# Editing a helical minibinder against a Sorangium STAS domain protein

The starting design was an 80-residue helical minibinder, modelled against a STAS domain-containing protein from Sorangium.

Target sequence: MSCLSVDPVVTDSFGIEPALRDDTLSVKLTGTGDMAASPPLSRYVKALEGEVMRLSVSTVEFDVRDLRFMSSSCLKAFVGFICGLMGHGLKCRIRFVTDAKRTWQRRSLKPLDRICPELVSIADA

Starting design: DTMKERLVELLRKLIRTIESGRPASEEDQDEAALLIRVLMAEEADDPANRERVARLEAEHLEAVYSNDAGAIRKVIEAVS

A model of the two together, with the target as the first chain:
């Protein structure tokens, strides 16, 4: 079992927690994805890009169910991650897990699948 | 560049649909809204721009969902 080289991020209002299960790299986001959360999230997804390549995972899963807010800068970080994986020619699937009771999450993220429909999906849970 | 080009393409498509008397595609509006938010987020990295960019973002998003071809043309001019 490979050890993750990316660490959790915990601030007063925002959290990122990775976990590796089989060949899925799960990344749980919590709290408020505001402007203050954008720089650490942006750096984190760049580190994830390297981790995906190092571990050869088949899927990255962003669990956003516990996010209370997601700024435009956070969406930019996700776009950057998707484009980064595409630029490397990776076939890793990218799955966003949204809370069915918080429809704003899916509505905000759904268009990301048009960037790369073959690999990006959004699923309510 | 590529996101800006895609946004303009979507906005032009929205205009054509509206001017033909058909309702704008929700999927195209949502994608345009995503691209607007991403492009505006780059300008908001400078704290001096945050209030101006927030107002501009709100105006662009309102235009995209307005079914008003003139308002959408103004967005094209602003992002080009």
């Amino acid at each position: 079992m490979s050890c993750l080289s990316v660490d959790p991020v915990v601030t007063d209002s925002f959290g990122i927690e990775p976990a590796l299960r089989d060949d899925t790299l799960s990344v749980k986001l919590t709290g408020t994805g505001d402007m203050a959360a954008s720089p650490p999230l942006s750096r984190y997804v760049k580190a994830l890009e390297g981790e995906v390549m190092r571990l050869s995972v088949s899927t990255v899963e962003f669990d956003v169910r516990d996010l209370r807010f997601m700024s435009s800068s956070c969406l930019k970080a996700f776009v950057g991650f998707i484009c980064g994986l595409m630029g490397h020619g990776l076939k890793c699937r990218i799955r966003f897990v949204t809370d069915a009771k918080r429809t704003w999450q899916r509505r905000s993220l759904k268009p990301l699948d048009r960037i790369c429909p073959e690999l990006v999906s959004i699923a309510d849970a | 560049d590529t996101m800006k080009e895609r946004l303009v393409e979507l906005l032009r498509k929205l205009i054509r649909t509206i001017e033909s008397g058909r309702p704008a595609s929700e999927e195209d509006q949502d994608e345009a809204a995503l691209l607007i938010r991403v492009l505006m987020a780059e300008e908001a990295d400078d704290p001096a721009n945050r209030e101006r960019v927030a107002r501009l973002e709100a105006e662009h998003l309102e235009a995209v969902y307005s079914n008003d071809a003139g308002a959408i043309r103004k967005v094209i001019e602003a992002v080009s």

The binder lay with its second helix across the target. Early in that helix, Glu26 and Asp30 formed salt bridges with target Arg107, while Asp28 and Glu31 paired with target Arg114. In the middle, Leu34 rested on a nonpolar patch and Arg37 reached toward target Met70 and Ser72. Further along, Val38, Ala41, Glu42 and Asp45 gathered around target Lys76, and helix 3 added contacts through Arg50 and Glu57.

Nothing was measured here: every structure and outcome came from computational prediction. Each design was made from the baseline, meaning the best design up to that point. Residues belong to the binder unless marked as the target's.

## Ala41 to Met and Arg50 to Met

The variant carrying Ala41 to Met and Arg50 to Met lost a great deal of predicted affinity. In the baseline, Ala41 sat against target Ser72 and Lys76, and Arg50 lay on target Met35. The variant could not be placed reliably on the target. Methionine may have been too long for the alanine's space, although the two edits could not be judged separately.

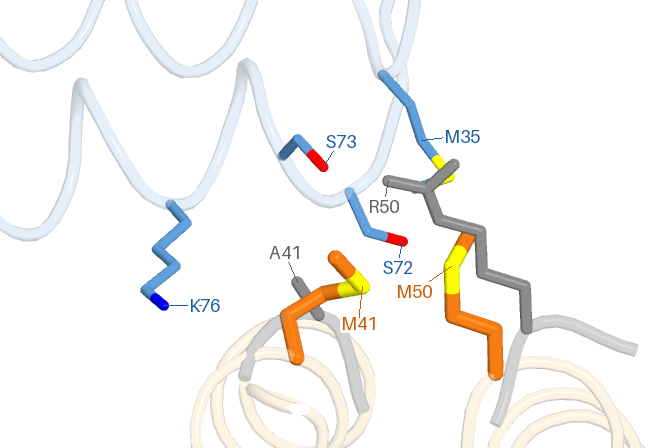
Ala41 to Met and Arg50 to Met, with old side chains in gray, new ones in orange, and target Met35, Ser72, Ser73 and Lys76 in blue. These views use one predicted model apiece and draw its polar contacts as dashes; only those that persist from model to model count as bonds in the text.

## Asp30 to Glu and Glu31 to Asp

Next to the baseline, the design with Asp30 to Glu and Glu31 to Asp was predicted to bind far worse. The original acids paired with target Arg107 and Arg114, respectively, and no dependable complex emerged after the swap. Charge was conserved, which suggested that side-chain length mattered at one or both positions.

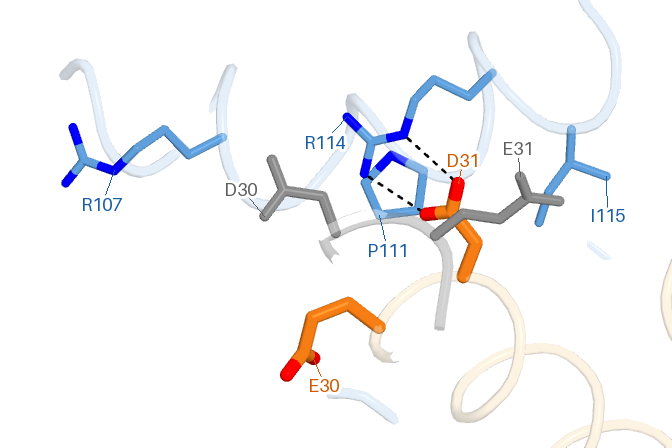
Asp30 to Glu and Glu31 to Asp, with target Arg107, Pro111, Arg114 and Ile115.

## Leu34 to Thr

With Leu34 to Thr, predicted binding fell sharply. Leucine had nestled against target Leu75, Pro111 and Leu112, whereas the variant's position was uncertain. Threonine is shorter and carries a polar hydroxyl, so it probably covered this hydrophobic patch poorly.

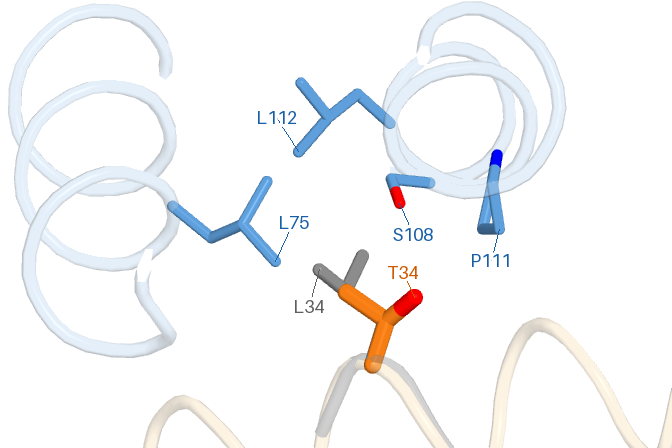
Leu34 to Thr, overlaid on the baseline pose, with target Leu75, Ser108, Pro111 and Leu112.

## Ala41 to Leu and Glu57 to Lys

Ala41 to Leu with Glu57 to Lys was expected to weaken binding greatly. Ala41 had fitted against target Ser72 and Lys76, and Glu57 had hydrogen-bonded to the same serine. The variant found no convincing fit. Crowding by leucine, loss of the hydrogen-bond acceptor, or both could have been responsible.

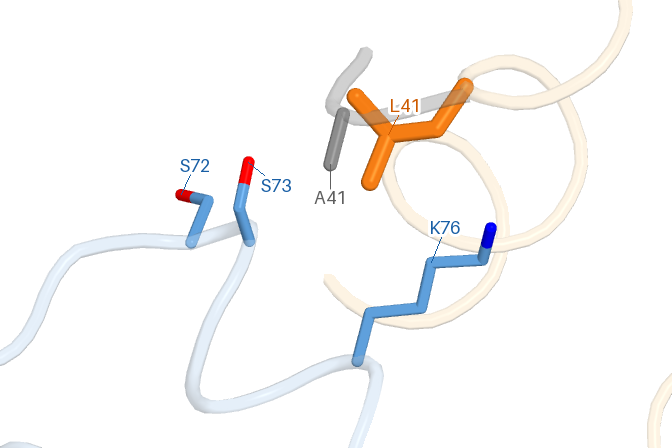
Ala41 to Leu, with target Ser72, Ser73 and Lys76.

## Met3 to Lys and Asp30 to Asn

The variant combining Met3 to Lys and Asp30 to Asn lost much of its computed affinity. Met3, in helix 1, had only grazed target Val79, while Asp30 had paired with target Arg107. The edits put a charge near a nonpolar residue and neutralized a salt-bridge partner. Either might explain why the binder no longer settled clearly on the target.

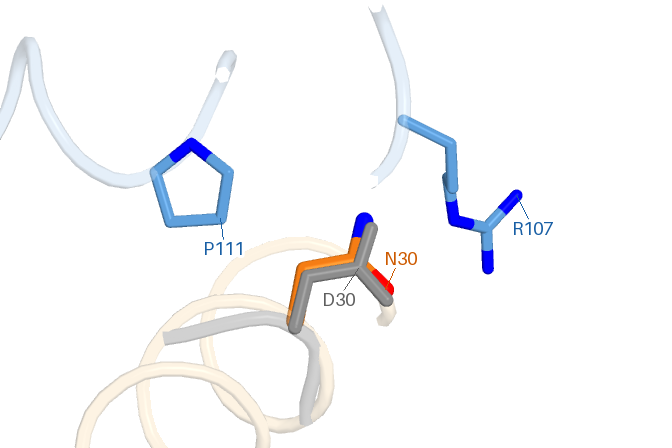
Asp30 to Asn, overlaid on the baseline pose, with target Arg107 and Pro111.

## Asp1 to Met

Compared with the baseline, the Asp1 to Met design was predicted to bind better, and it became the new baseline. Neither residue at this terminal loop position made a lasting contact with the target, so the contacts did not explain the gain.

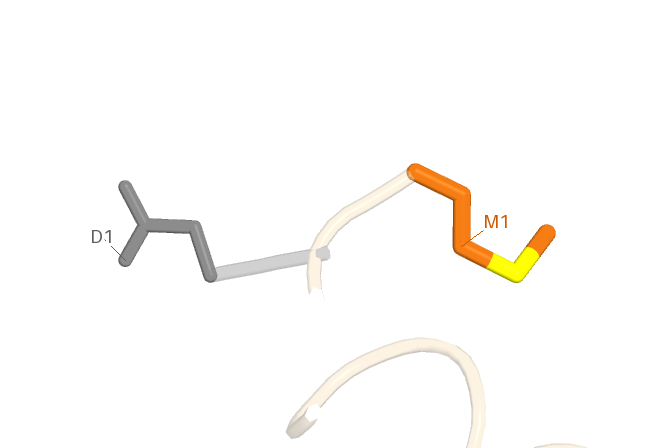
Asp1 to Met, with the old binder overlaid on the new pose and no target residue near enough to draw.

## Arg6 to Leu and Ala78 to Ser

Modelled binding dropped steeply with Arg6 to Leu and Ala78 to Ser. Arg6, in helix 1, had stood near the like charge of target Arg114, and Ala78, in helix 4, had no regular target partner. Removing a repulsion might have seemed helpful, yet the complex became poorly defined. The old contacts offered no clear reason.

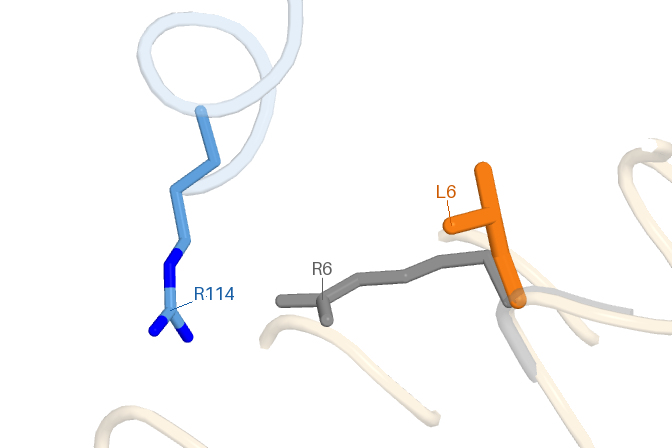
Arg6 to Leu, overlaid on the baseline pose, with target Arg114.

## Leu34 to Tyr

Leu34 to Tyr was expected to weaken binding severely. Leucine's fit against target Leu75, Pro111 and Leu112 gave way to an uncertain arrangement. Like threonine, tyrosine carries a hydroxyl, which may have been costly to bury against these nonpolar side chains.

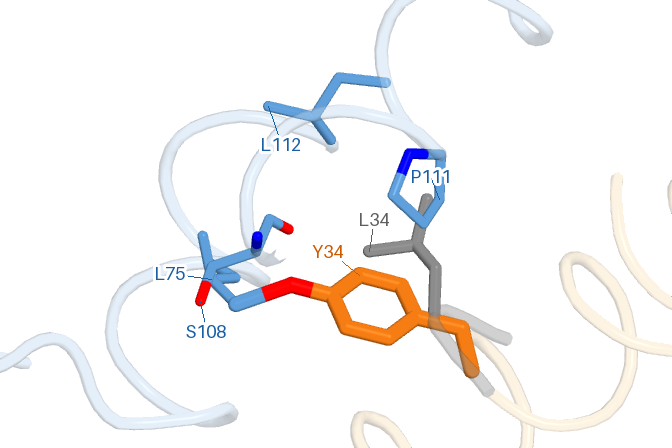
Leu34 to Tyr, with target Leu75, Ser108, Pro111 and Leu112.

## Glu27 to Lys

The Glu27 to Lys variant suffered a large loss of predicted affinity. In the baseline, Glu27 of helix 2 lay against target Arg114, forming a salt bridge and a hydrogen bond from its own backbone. With lysine, no reliable complex was obtained, probably because attraction to the arginine had turned into repulsion.

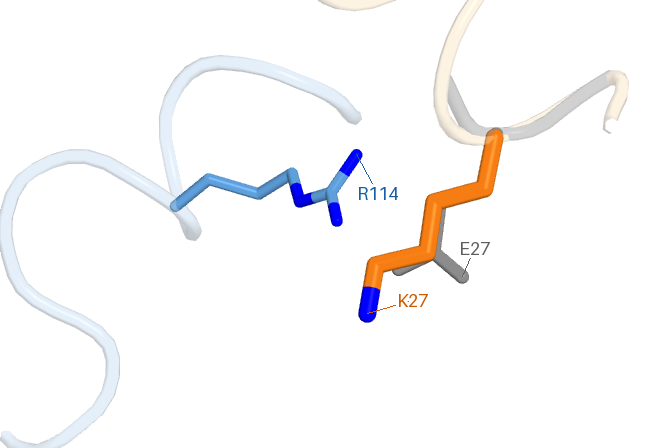
Glu27 to Lys, overlaid on the baseline pose, with target Arg114.

## Glu31 to Asn and Arg37 to Glu

Against the baseline, the design with Glu31 to Asn and Arg37 to Glu was computed to bind far worse. Glu31 had paired with target Arg114. Arg37 had hydrogen-bonded to the target's Met70 backbone and Ser72 while lying along target Ser72 and Leu75. Asparagine lacks the charge and glutamate cannot ordinarily donate hydrogen bonds, so either edit could have left the binder without a clear placement.

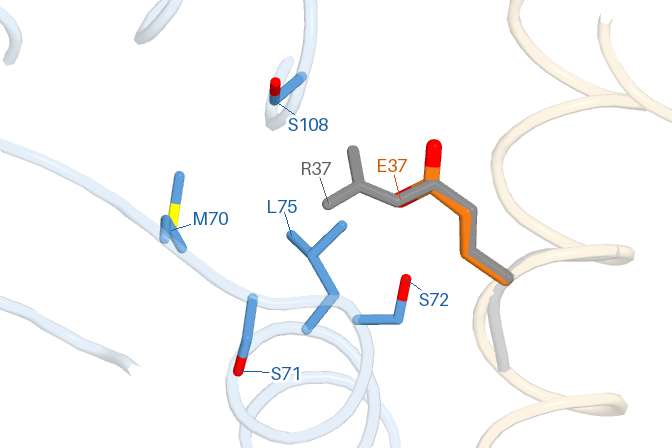
Arg37 to Glu, overlaid on the baseline pose, with target Met70, Ser71, Ser72, Leu75 and Ser108.

## Met3 to Phe and Glu9 to Arg

With Met3 to Phe and Glu9 to Arg, predicted binding went up, and both helix 1 edits were carried forward. Where methionine had brushed target Val79, phenylalanine packed against target Val79 and Ile115. Arg6 also exchanged its like-charge approach to target Arg114 for a hydrogen bond to that residue's backbone. Position 9 had no persistent contact before or after. Fuller hydrophobic packing was a plausible cause, but neither edit was tried alone.

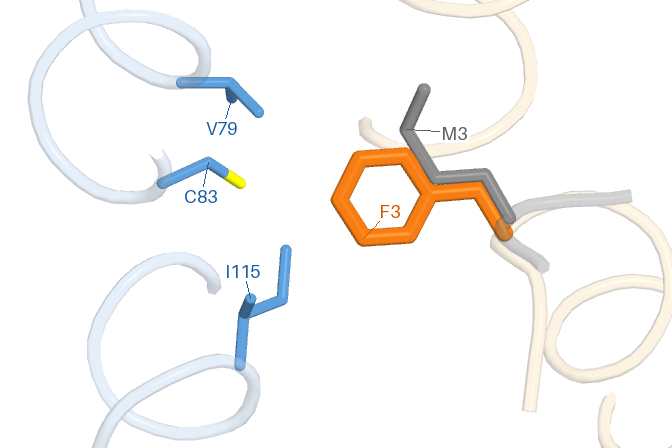
Met3 to Phe, with target Val79, Cys83 and Ile115.

## Leu34 to Phe

Leu34 to Phe was expected to leave binding about as it was, and leucine was retained. The ring kept contact with target Pro111 and Leu112 and reached target Val79, but gave up target Leu75 and Ile115. Target Arg114 lost its hydrogen bonds with Arg6 and the Glu27 backbone, and its salt bridge with Asp28. Tolerance of phenylalanine suggested that tyrosine's trouble had been its hydroxyl, although the two were tried on different baselines.

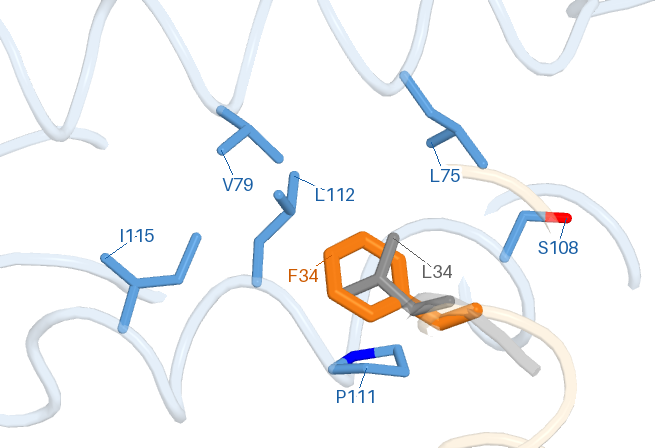
Leu34 to Phe, with target Leu75, Val79, Ser108, Pro111, Leu112 and Ile115.

## Ala41 to Glu

The Ala41 to Glu variant lost heavily in modelled affinity. Alanine had sat close against target Ser72 and Lys76. Although an acid might have paired with the lysine, no trustworthy complex resulted. Together with the methionine and leucine designs, this single edit suggested that the site had room only for a small side chain.

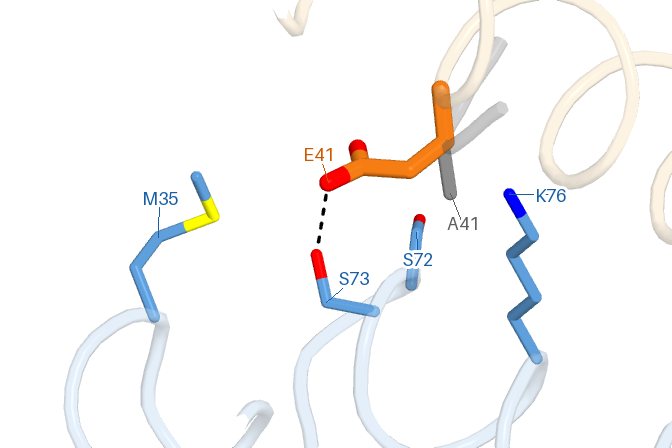
Ala41 to Glu, with target Met35, Ser72, Ser73 and Lys76.

## Asp30 to Asn and Arg37 to Lys

Relative to the baseline, the design with Asp30 to Asn and Arg37 to Lys was predicted to bind much worse. Asp30 had bridged to target Arg107, and Arg37 had hydrogen-bonded to target Met70 and Ser72. The new contacts could not be resolved. Both edits looked conservative, but asparagine lacks the charge and lysine lacks arginine's broad, flat donor group. Either difference may have mattered.

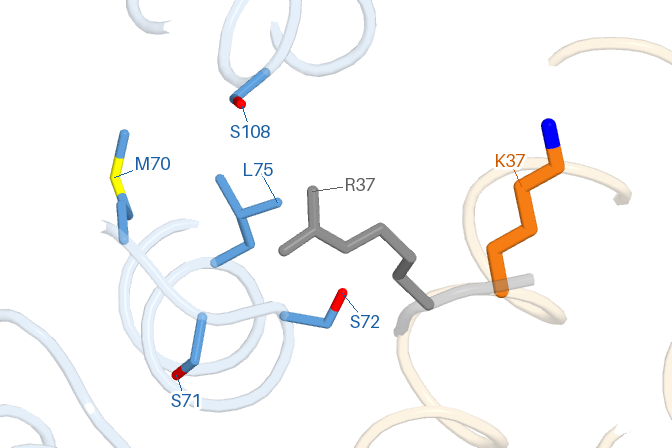
Arg37 to Lys, with target Met70, Ser71, Ser72, Leu75 and Ser108.

## Val53 to Ala

Computed binding rose with Val53 to Ala, and the edit joined the baseline. This helix 3 position did not consistently touch the target in either form, leaving the improvement unexplained by contacts.

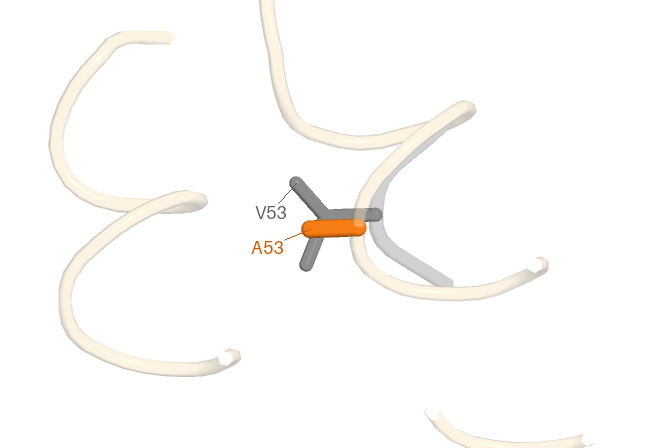
Val53 to Ala, with no target residue near enough to draw.

## Glu42 to Ala

Glu42 to Ala was expected to leave binding essentially unchanged, and it was not carried forward. Both residues rested against target Lys76 from helix 2. The salt bridge to that lysine came from Asp45, which may be why the charge at position 42 was dispensable.

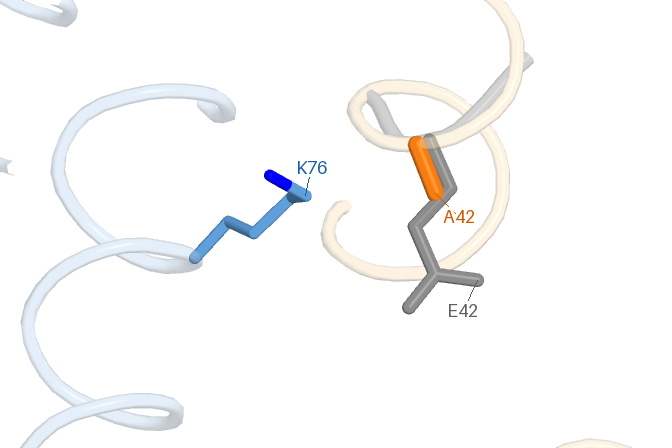
Glu42 to Ala, with target Lys76.

## Glu26 to Phe and Arg37 to Leu

The variant with Glu26 to Phe and Arg37 to Leu gave up much of its predicted affinity. Glu26 had paired with target Arg107, and Arg37 had hydrogen-bonded to target Met70 and Ser72. Nonpolar side chains can supply neither interaction, and either loss could explain why the binder's position became uncertain.

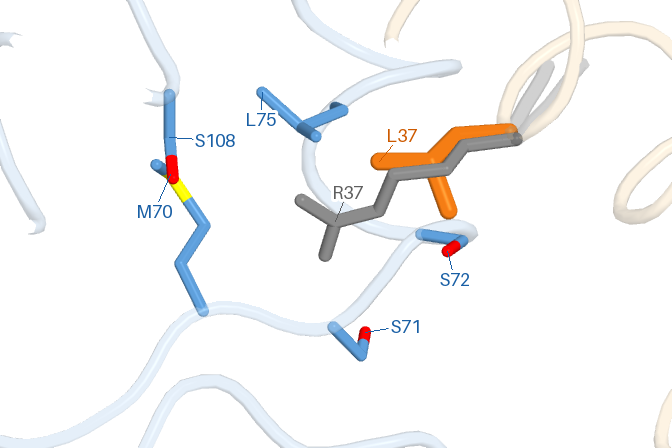
Arg37 to Leu, overlaid on the baseline pose, with target Met70, Ser71, Ser72, Leu75 and Ser108.

## Asp1 to Met, Met3 to Phe, Glu9 to Arg and Val53 to Ala together

The best design carried these four edits. It was predicted to bind far better than the start, and its interface was modelled with confidence.

Final design: MTFKERLVRLLRKLIRTIESGRPASEEDQDEAALLIRVLMAEEADDPANRERAARLEAEHLEAVYSNDAGAIRKVIEAVS

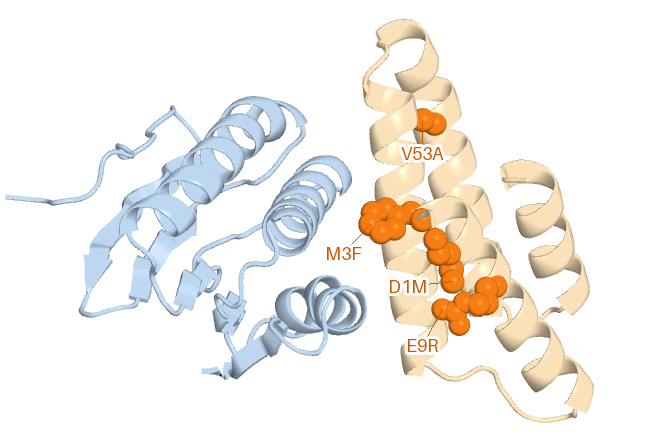
The final complex, with the target in pale blue, the binder in pale orange and side chains that differ from the start as orange spheres.

## What the predictions favored

Helix 2 carried most of the interface. The predictions favored leucine or phenylalanine at position 34, on the nonpolar patch around target Pro111 and Leu112, and a small alanine at position 41, against target Ser72 and Lys76. They also favored keeping the acids: Glu26 and Asp30 facing target Arg107, and Glu27 and Glu31 facing target Arg114. Of these, only Glu27 was edited alone. Arginine appeared to suit position 37 as a hydrogen-bond donor to target Met70 and Ser72, and phenylalanine to suit position 3 beside target Val79, though both inferences rested on paired edits. Position 42 tolerated alanine.

The changes to avoid, according to these predictions, were a hydroxyl-bearing side chain at 34, a larger residue at 41 and a positive charge at 27. More tentatively, they argued against replacing Arg37 and against neutralizing or resizing the acids that met the target's arginines.